The target was an EthD domain-containing protein from an unclassified Rhodococcus, possibly a single domain of it: MVKLIILIKRRPDITHAEFRDRYERHASLALNYLKDVLIDYRRSYPVKEHPYMSAETGIEPSQFEYDVVTEMRLRSKEDLNVLFSILAEPKVKEVIRADGETFQDPTSIRILVCEEERSKLSDDTVTF

The starting binder was this 63-residue miniprotein: SLSDEILSEFLTNKYGALYYNPTPENIDAFVAKARKLIAKTDDKDLADVLANQIKILEEEKRR

This is the structural model for those sequences.
Amino acid sequence: MVKLIILIKRRPDITHAEFRDRYERHASLALNYLKDVLIDYRRSYPVKEHPYMSAETGIEPSQFEYDVVTEMRLRSKEDLNVLFSILAEPKVKEVIRADGETFQDPTSIRILVCEEERSKLSDDTVTF
Amino acid sequence: SLSDEILSEFLTNKYGALYYNPTPENIDAFVAKARKLIAKTDDKDLADVLANQIKILEEEKRR
């Protein structure tokens, strides 16, 4: 099992809401090419603005600098090679890069190759 | 693991800075770095991923 975590900041000329809307459409576009290699594909959007936290208290809701935490789960590092080979095909690369440039800050992108540990919860705690 | 840290840094630099400025000189620098990492590692999986990245970069340079 391989986990990729991908950290991205929004372009400074769009809102957090615009970034989320665009990235969700981008993710759907990417799945046209990646659905057979990805086991799981998630985007988590940290809360950046909270009216009651920042306006009334002076407390910032988050100091985390990224606008999304993306997770991709793959079977193996062999499937990483499949993933990157698909993304490197000229037509796919053109489509994905051109779309991403409309909402992502390209200098912000960080990629973390992770070992993932998962707790088994449902099978041990099943009740009526 | 150290291999996962090495790969994370390589992919971050490739899919950040290089992806948006892929001059032949920048591609050559990344390929050279990947070849040095391949030569140093006993981890076959790391070596295979880096070799595939070299293949991709060499193909892009020919375009």

The site combined a helical stretch of the target, from Lys77 to Arg97, with a strand running from Arg110 to Val113. The binder's first helix lay along the strand, where Ser8 and Thr12 hydrogen-bonded to the target backbone, while Leu11 and Tyr15 rested against target Phe84 and Ile111. Its third helix faced target Asn81, Ser85 and Ala88. Salt bridges joined binder Asp4 to target Lys77 and binder Glu60 to target Lys93.

All structures and effects described here came from computer prediction, and none was checked by experiment. Each mutant was compared with the parent sequence, meaning the best design up to that point.

The first mutant, Asp4Lys + Gly16His + Val49Tyr + Arg63Leu, showed a large decrease in predicted affinity. No reliable binding arrangement emerged. Lysine replaced the acid that had paired with target Lys77, inviting repulsion, and bulky rings arrived at positions 16 and 49, which had only grazed the target. Any of these could have contributed.

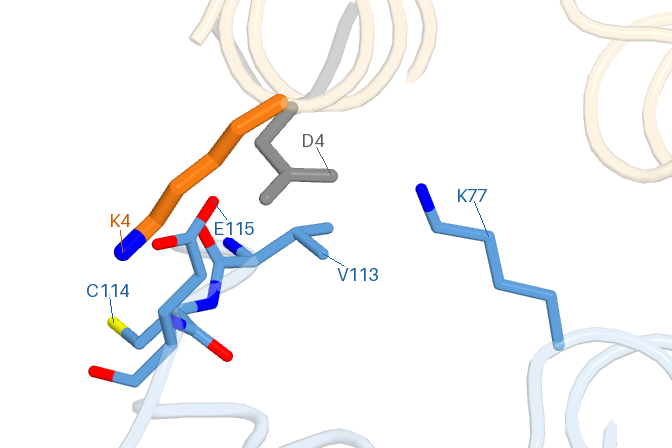
Asp4Lys, overlaid on the parent pose near target Lys77, Val113 and Glu115, with the old side chain gray, the new one orange and target residues blue. Each close-up shows one of several predicted models, with close polar atoms joined by dashes; the text follows the consensus of the predictions, so the two can differ.

With Tyr15Phe + Arg35Lys + Asp45Glu, predicted affinity increased. Phe15 kept the tyrosine's contacts with target Phe84 and Ile111, and shedding a hydroxyl plausibly suited these nonpolar neighbors. Glu45 stayed against target Lys77, which binder Val49 now also touched, while position 35 remained outside the interface. No single change could be credited, and all were carried into the new parent sequence.

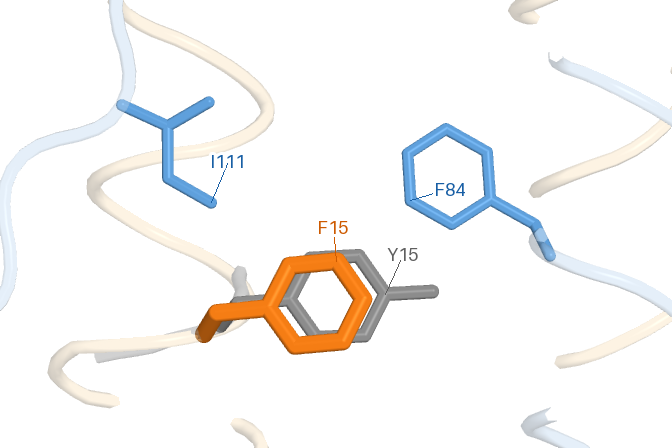
Tyr15Phe beside target Phe84 and Ile111.

Phe15Leu decreased predicted affinity sharply, leaving the binder without a dependable placement. Leucine is hydrophobic too, but it is smaller and lacks a flat face. Since both tyrosine and phenylalanine had been accommodated, the surface formed by target Phe84 and Ile111 appeared to need an aromatic ring.

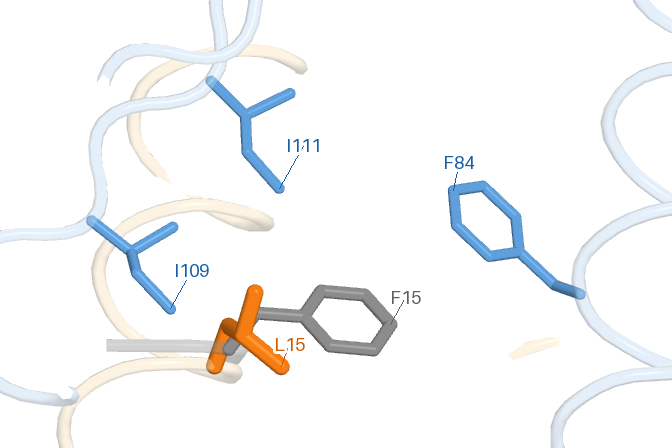
Phe15Leu, overlaid on the parent pose, with target Phe84, Ile109 and Ile111.

For Pro24Lys + Asn52His + Lys55Arg, the decrease in predicted affinity was large. His52 still touched target Asn81 and hydrogen-bonded to Ser85, but lacked the asparagine's bond to the Asn81 backbone. Positions 24 and 55 made no lasting contact. Elsewhere, binder Tyr19 and Tyr20 gained hydrogen bonds, yet Phe15 left target Ile111, Val49 left Lys77 and Ile56 left Phe84. That loss of packing may have outweighed the gains.

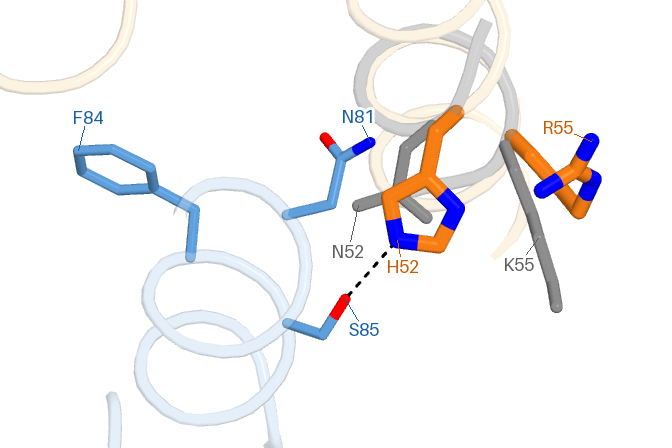
Asn52His and Lys55Arg near target Asn81, Phe84 and Ser85.

Lys14Leu + Leu37Glu + Val49Ile + Lys55Arg increased predicted affinity and became the parent sequence. Where Lys14 had made no stable contact, leucine reached target Phe84. Ile49 stayed on target Lys77, Arg55 hydrogen-bonded to Ser85, and position 37 remained away from the target. Binder Leu11, Phe15 and Leu18 picked up target Leu80, Ile109 and Ala88, respectively, although Asn52 lost its hydrogen bonds. Broader hydrophobic coverage was a likely explanation for the combined effect.

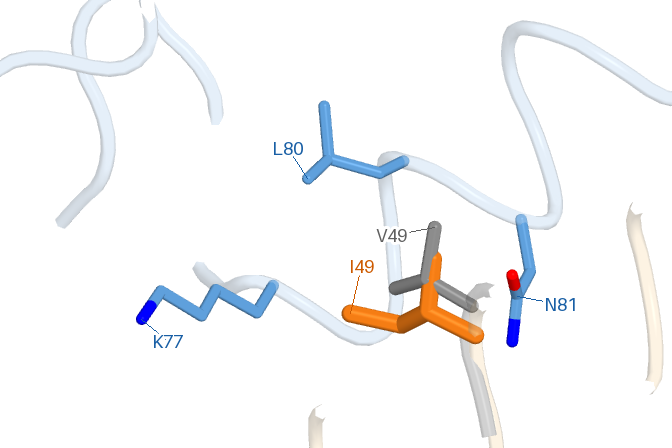
Val49Ile with target Lys77, Leu80 and Asn81.

Tyr19Leu brought a decrease in predicted affinity. The tyrosine, on the first helix, had hydrogen-bonded to the backbone of target Leu87 and lain against Leu87, Lys93, Ile96 and Arg97. Leucine retained only Lys93, suggesting that it was too small to span this patch.

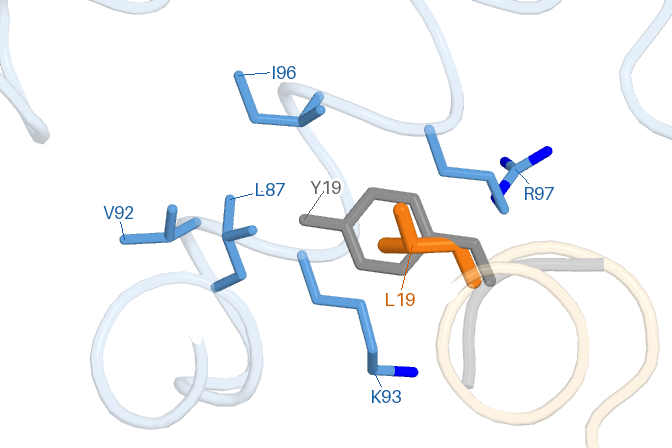
Tyr19Leu among target Leu87, Lys93, Ile96 and Arg97.

Tyr19Phe left predicted affinity essentially unchanged. Phenylalanine preserved the tyrosine's packing without its hydrogen bond, and binder Arg63 gained a bond to the backbone of target Ala88. The ring therefore seemed to matter more than the hydroxyl. The parent sequence kept tyrosine.

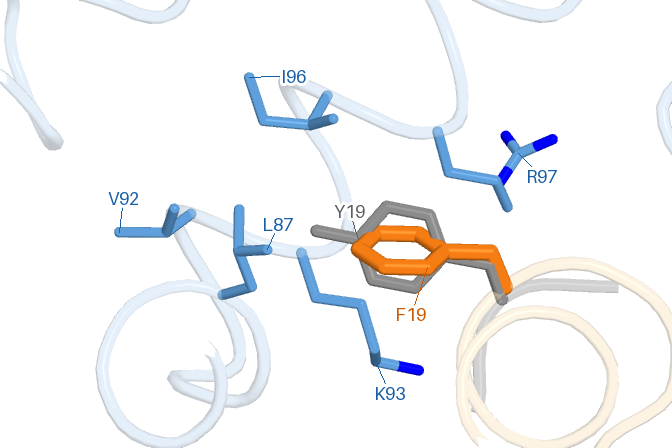
Tyr19Phe among target Leu87, Lys93, Ile96 and Arg97.

With Tyr19Arg, predicted affinity decreased. Arginine touched only target Arg97, and despite some new contacts nearby, binder Leu11 lost target Leu80, Leu14 lost Phe84 and Phe15 lost Ile109. A flexible, positive side chain was probably a poor substitute for a ring between target Lys93 and Arg97, which are themselves positive.

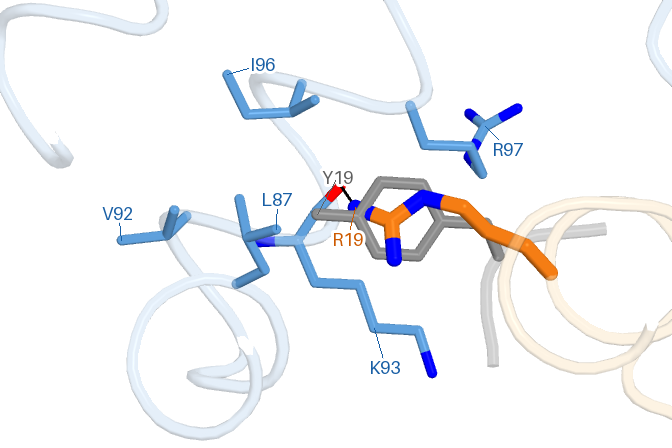
Tyr19Arg among target Leu87, Lys93, Ile96 and Arg97.

Ser1His + Leu7Trp + Glu45Lys + Arg55Pro produced a steep decrease in predicted affinity, and the complex could not be modelled with confidence. Ser1 had been marginal to the interface, but the other changes all carried risks. Tryptophan added bulk where Leu7 had met target Val113, and Lys45 put a positive charge beside target Lys77. Proline removed the side chain bonded to target Ser85 and could have distorted the third helix.

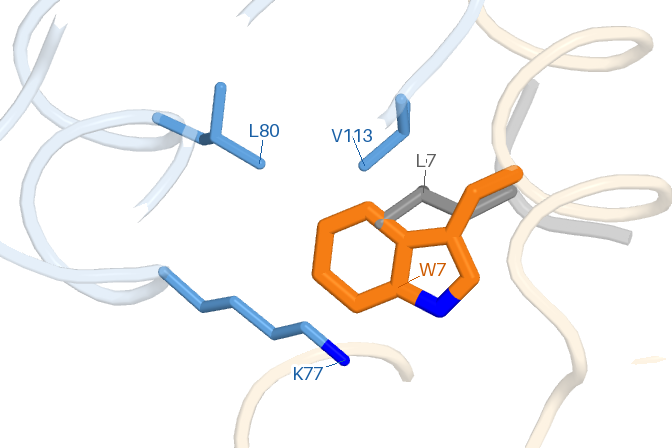
Leu7Trp near target Lys77, Leu80 and Val113.

Asp48Val made no appreciable difference to predicted affinity. The aspartate's hydrogen bond to target Asn81 disappeared, and valine only brushed that residue, while binder Phe15 gained contact with target Phe84. The polar contact was apparently dispensable, though the change was not adopted.

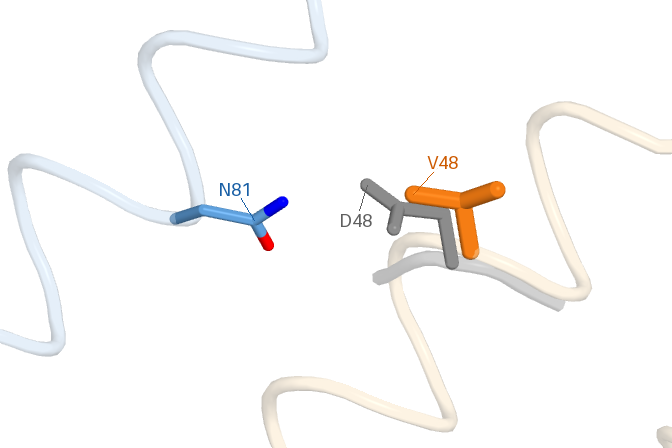
Asp48Val beside target Asn81.

For Asp4Ile + Tyr20Asn + Arg55Thr + Ile56Trp, predicted affinity decreased greatly. Ile4 could not form the salt bridge to target Lys77, though binder Glu45 now made one. Asn20 lost the hydrogen bond to target Gln104, and Thr55 lost the one to Ser85. Trp56 added Ser85 to its contacts, but binder Phe15 came off target Ile111 and Ile49 off Lys77. The larger footprint at position 56 evidently did not offset the losses.

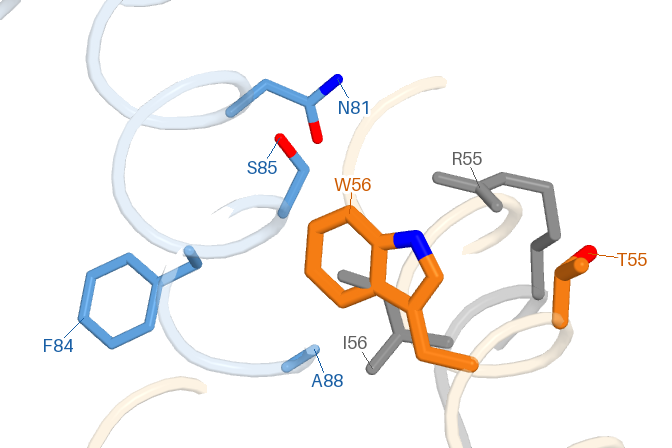
Ile56Trp and Arg55Thr near target Asn81, Phe84, Ser85 and Ala88.

Asn52His increased predicted affinity and was taken into the parent sequence. Asn52, on the third helix, had by now merely rested against target Asn81. Histidine kept that contact and hydrogen-bonded to both the Asn81 backbone and Ser85, probably because its ring carried polar atoms a little farther out. Binder Phe15 also gained contact with target Phe84. The earlier decrease in a mutant containing His52 thus likely reflected its companion changes or the different parent sequence.

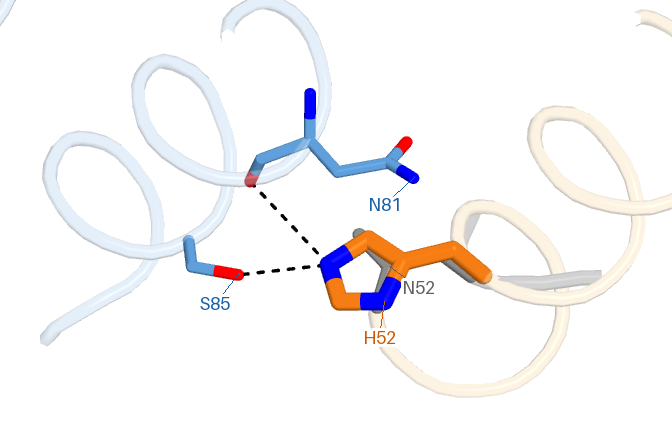
Asn52His with target Asn81 and Ser85.

Leu11Val + Tyr20Gln + Glu45Ser + Ile49Glu led to a large decrease in predicted affinity. The binder settled in a different orientation. Val11 met target Asn81 and Phe84 but no longer Leu80 or Ile111, Gln20 moved from target Gln104 and Pro106 to Ile111, and neither Ser45 nor Glu49 held Lys77. Weakening several anchors together may have let the helices shift.

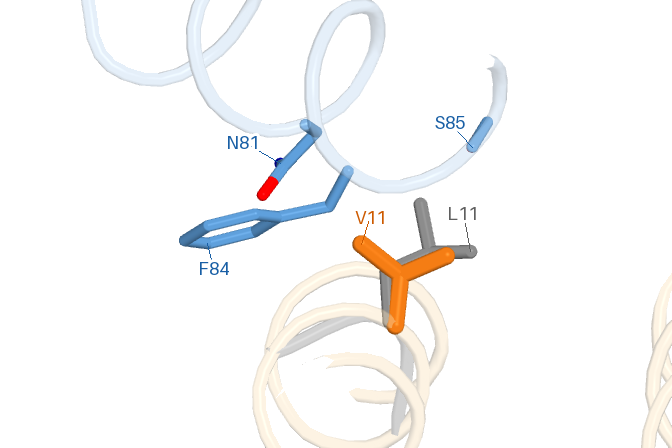
Leu11Val, with the old binder overlaid on the new pose, near target Asn81, Phe84 and Ser85.

With Leu18Val + Tyr19His + Glu45Ile + Asp48Asn came a decrease in predicted affinity. Val18 fell short of target Ala88 and Lys93, which leucine had reached, and His19 retained only Arg97. Ile45 touched target Lys77 and Glu78, while position 48 stayed peripheral. Binder Leu11 and Phe15 also lost target Leu80 and Ile109. The smaller side chains at 18 and 19 were plausible causes, though neither was isolated.

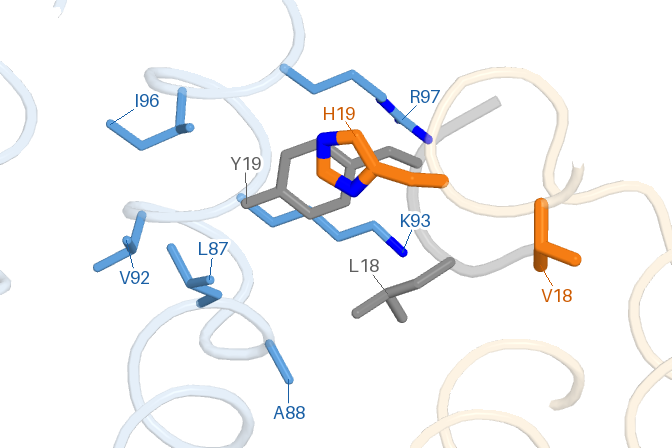
Tyr19His and Leu18Val near target Leu87, Ala88, Lys93 and Arg97.

Leu18Phe decreased predicted affinity substantially. Despite its size, phenylalanine made no persistent contact with the target, giving up Ala88 and Lys93. New contacts formed elsewhere, but binder Leu11 again lost target Leu80 and Phe15 lost Ile109. Taken with the valine mutant, this suggested that position 18 depended on leucine's particular length and shape.

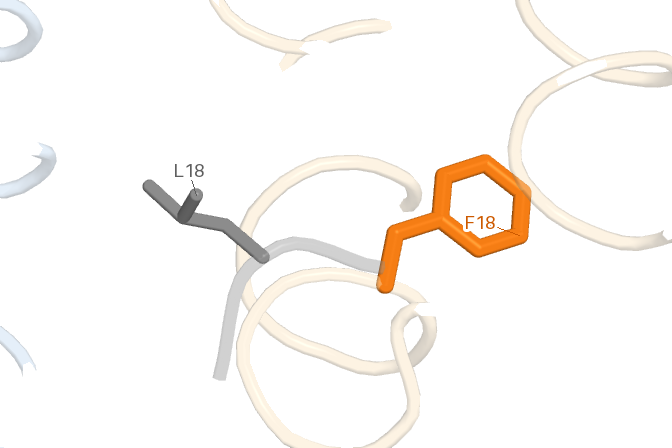
Leu18Phe, with the old binder overlaid on the new pose and no target residue close enough to draw.

For Ser8Val + Leu11Phe + Arg63Tyr, predicted affinity decreased heavily, and no convincing pose remained. Valine lacked the hydroxyl with which Ser8 could bond to the backbone of target Val113. Phe11 may have crowded the space among target Leu80, Phe84 and Ile111, and Tyr63 replaced an arginine bonded to the Ala88 backbone. Their separate effects were unresolved.

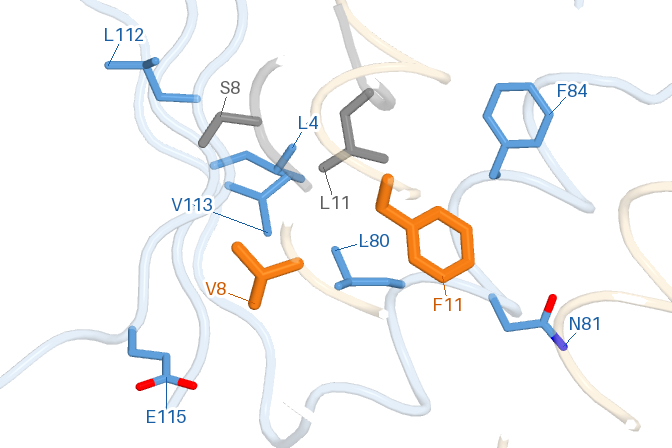
Leu11Phe and Ser8Val near target Leu80, Phe84, Leu112 and Val113.

Leu7Ala + Leu14Lys + Phe15Ser + Tyr19Trp gave a large decrease in predicted affinity, with the binder's position left uncertain. The first three changes stripped hydrophobic side chains from target Val113, Phe84, Ile109 and Ile111. Losing the ring at position 15 had been costly even by itself, so little could be concluded about tryptophan at 19.

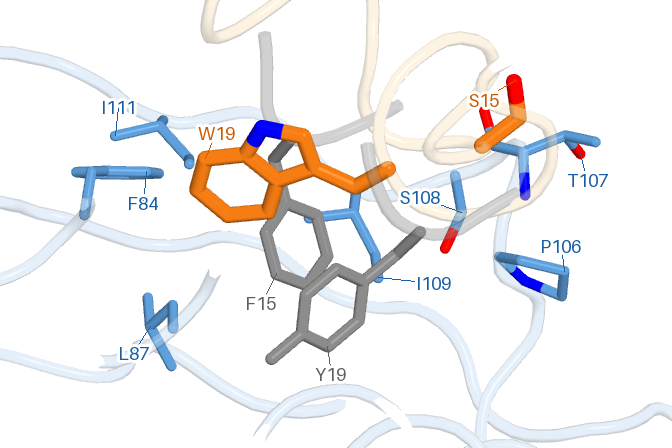
Tyr19Trp and Phe15Ser, overlaid on the parent pose, near target Phe84, Leu87, Ile109 and Ile111.

Leu11Tyr + Glu60Asp + Arg63Ile caused a large decrease in predicted affinity. Tyr11 kept leucine's partners and added target Val113, but binder Leu14 lost target Phe84, Phe15 lost Ile109 and Leu18 lost Ala88, as though the larger ring had displaced the helix. The shorter Asp60 no longer paired with target Lys93, and Ile63 gave up Ala88 and Pro90, so position 11 could not be blamed alone.

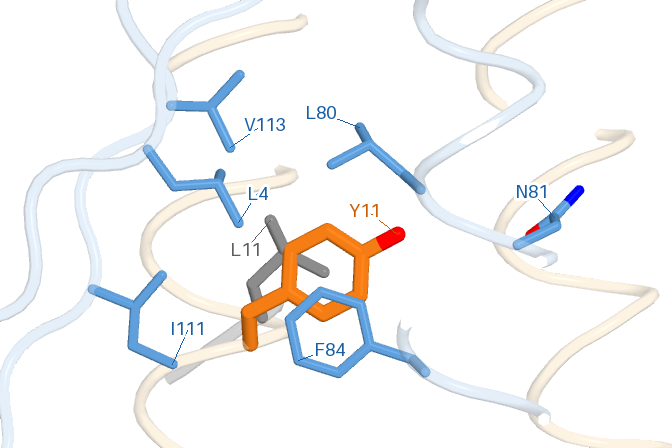
Leu11Tyr among target Leu80, Phe84, Ile111 and Val113.

The best design overall carried Lys14Leu + Tyr15Phe + Arg35Lys + Leu37Glu + Asp45Glu + Val49Ile + Asn52His + Lys55Arg. Its interface was confidently modelled, and its predicted affinity was far above that of the starting binder.

Its sequence was: SLSDEILSEFLTNLFGALYYNPTPENIDAFVAKAKKEIAKTDDKELADILAHQIRILEEEKRR

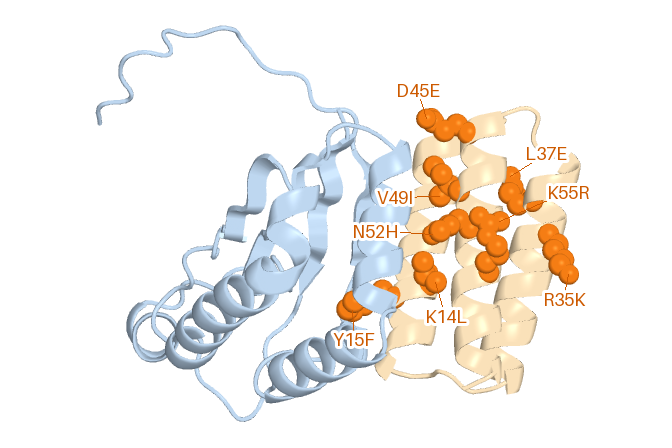
The final complex, with the target pale blue, the binder pale orange and side chains that differ from the start shown as orange spheres.

The predictions favored close hydrophobic coverage of target Phe84, Ile111 and their neighbors, supplied by binder Leu11, Leu14, Phe15 and Ile56. Single changes gave the clearest guidance: an aromatic ring at 15, leucine at 18 against target Ala88 and Lys93, tyrosine or phenylalanine at 19 across Leu87 to Arg97, and histidine at 52 to hydrogen-bond with Asn81 and Ser85. Position 48 mattered little.

With less direct support, they favored keeping binder Ser8 and Thr12 bonded to the target strand, Asp4 and Glu45 near target Lys77, and Glu60 opposite Lys93. The changes to avoid were leucine at 15 or 19, arginine at 19 and phenylalanine at 18. Resizing Leu11, placing positive charge near target Lys77 and putting proline in the third helix were also disfavored, although these were seen only alongside other changes.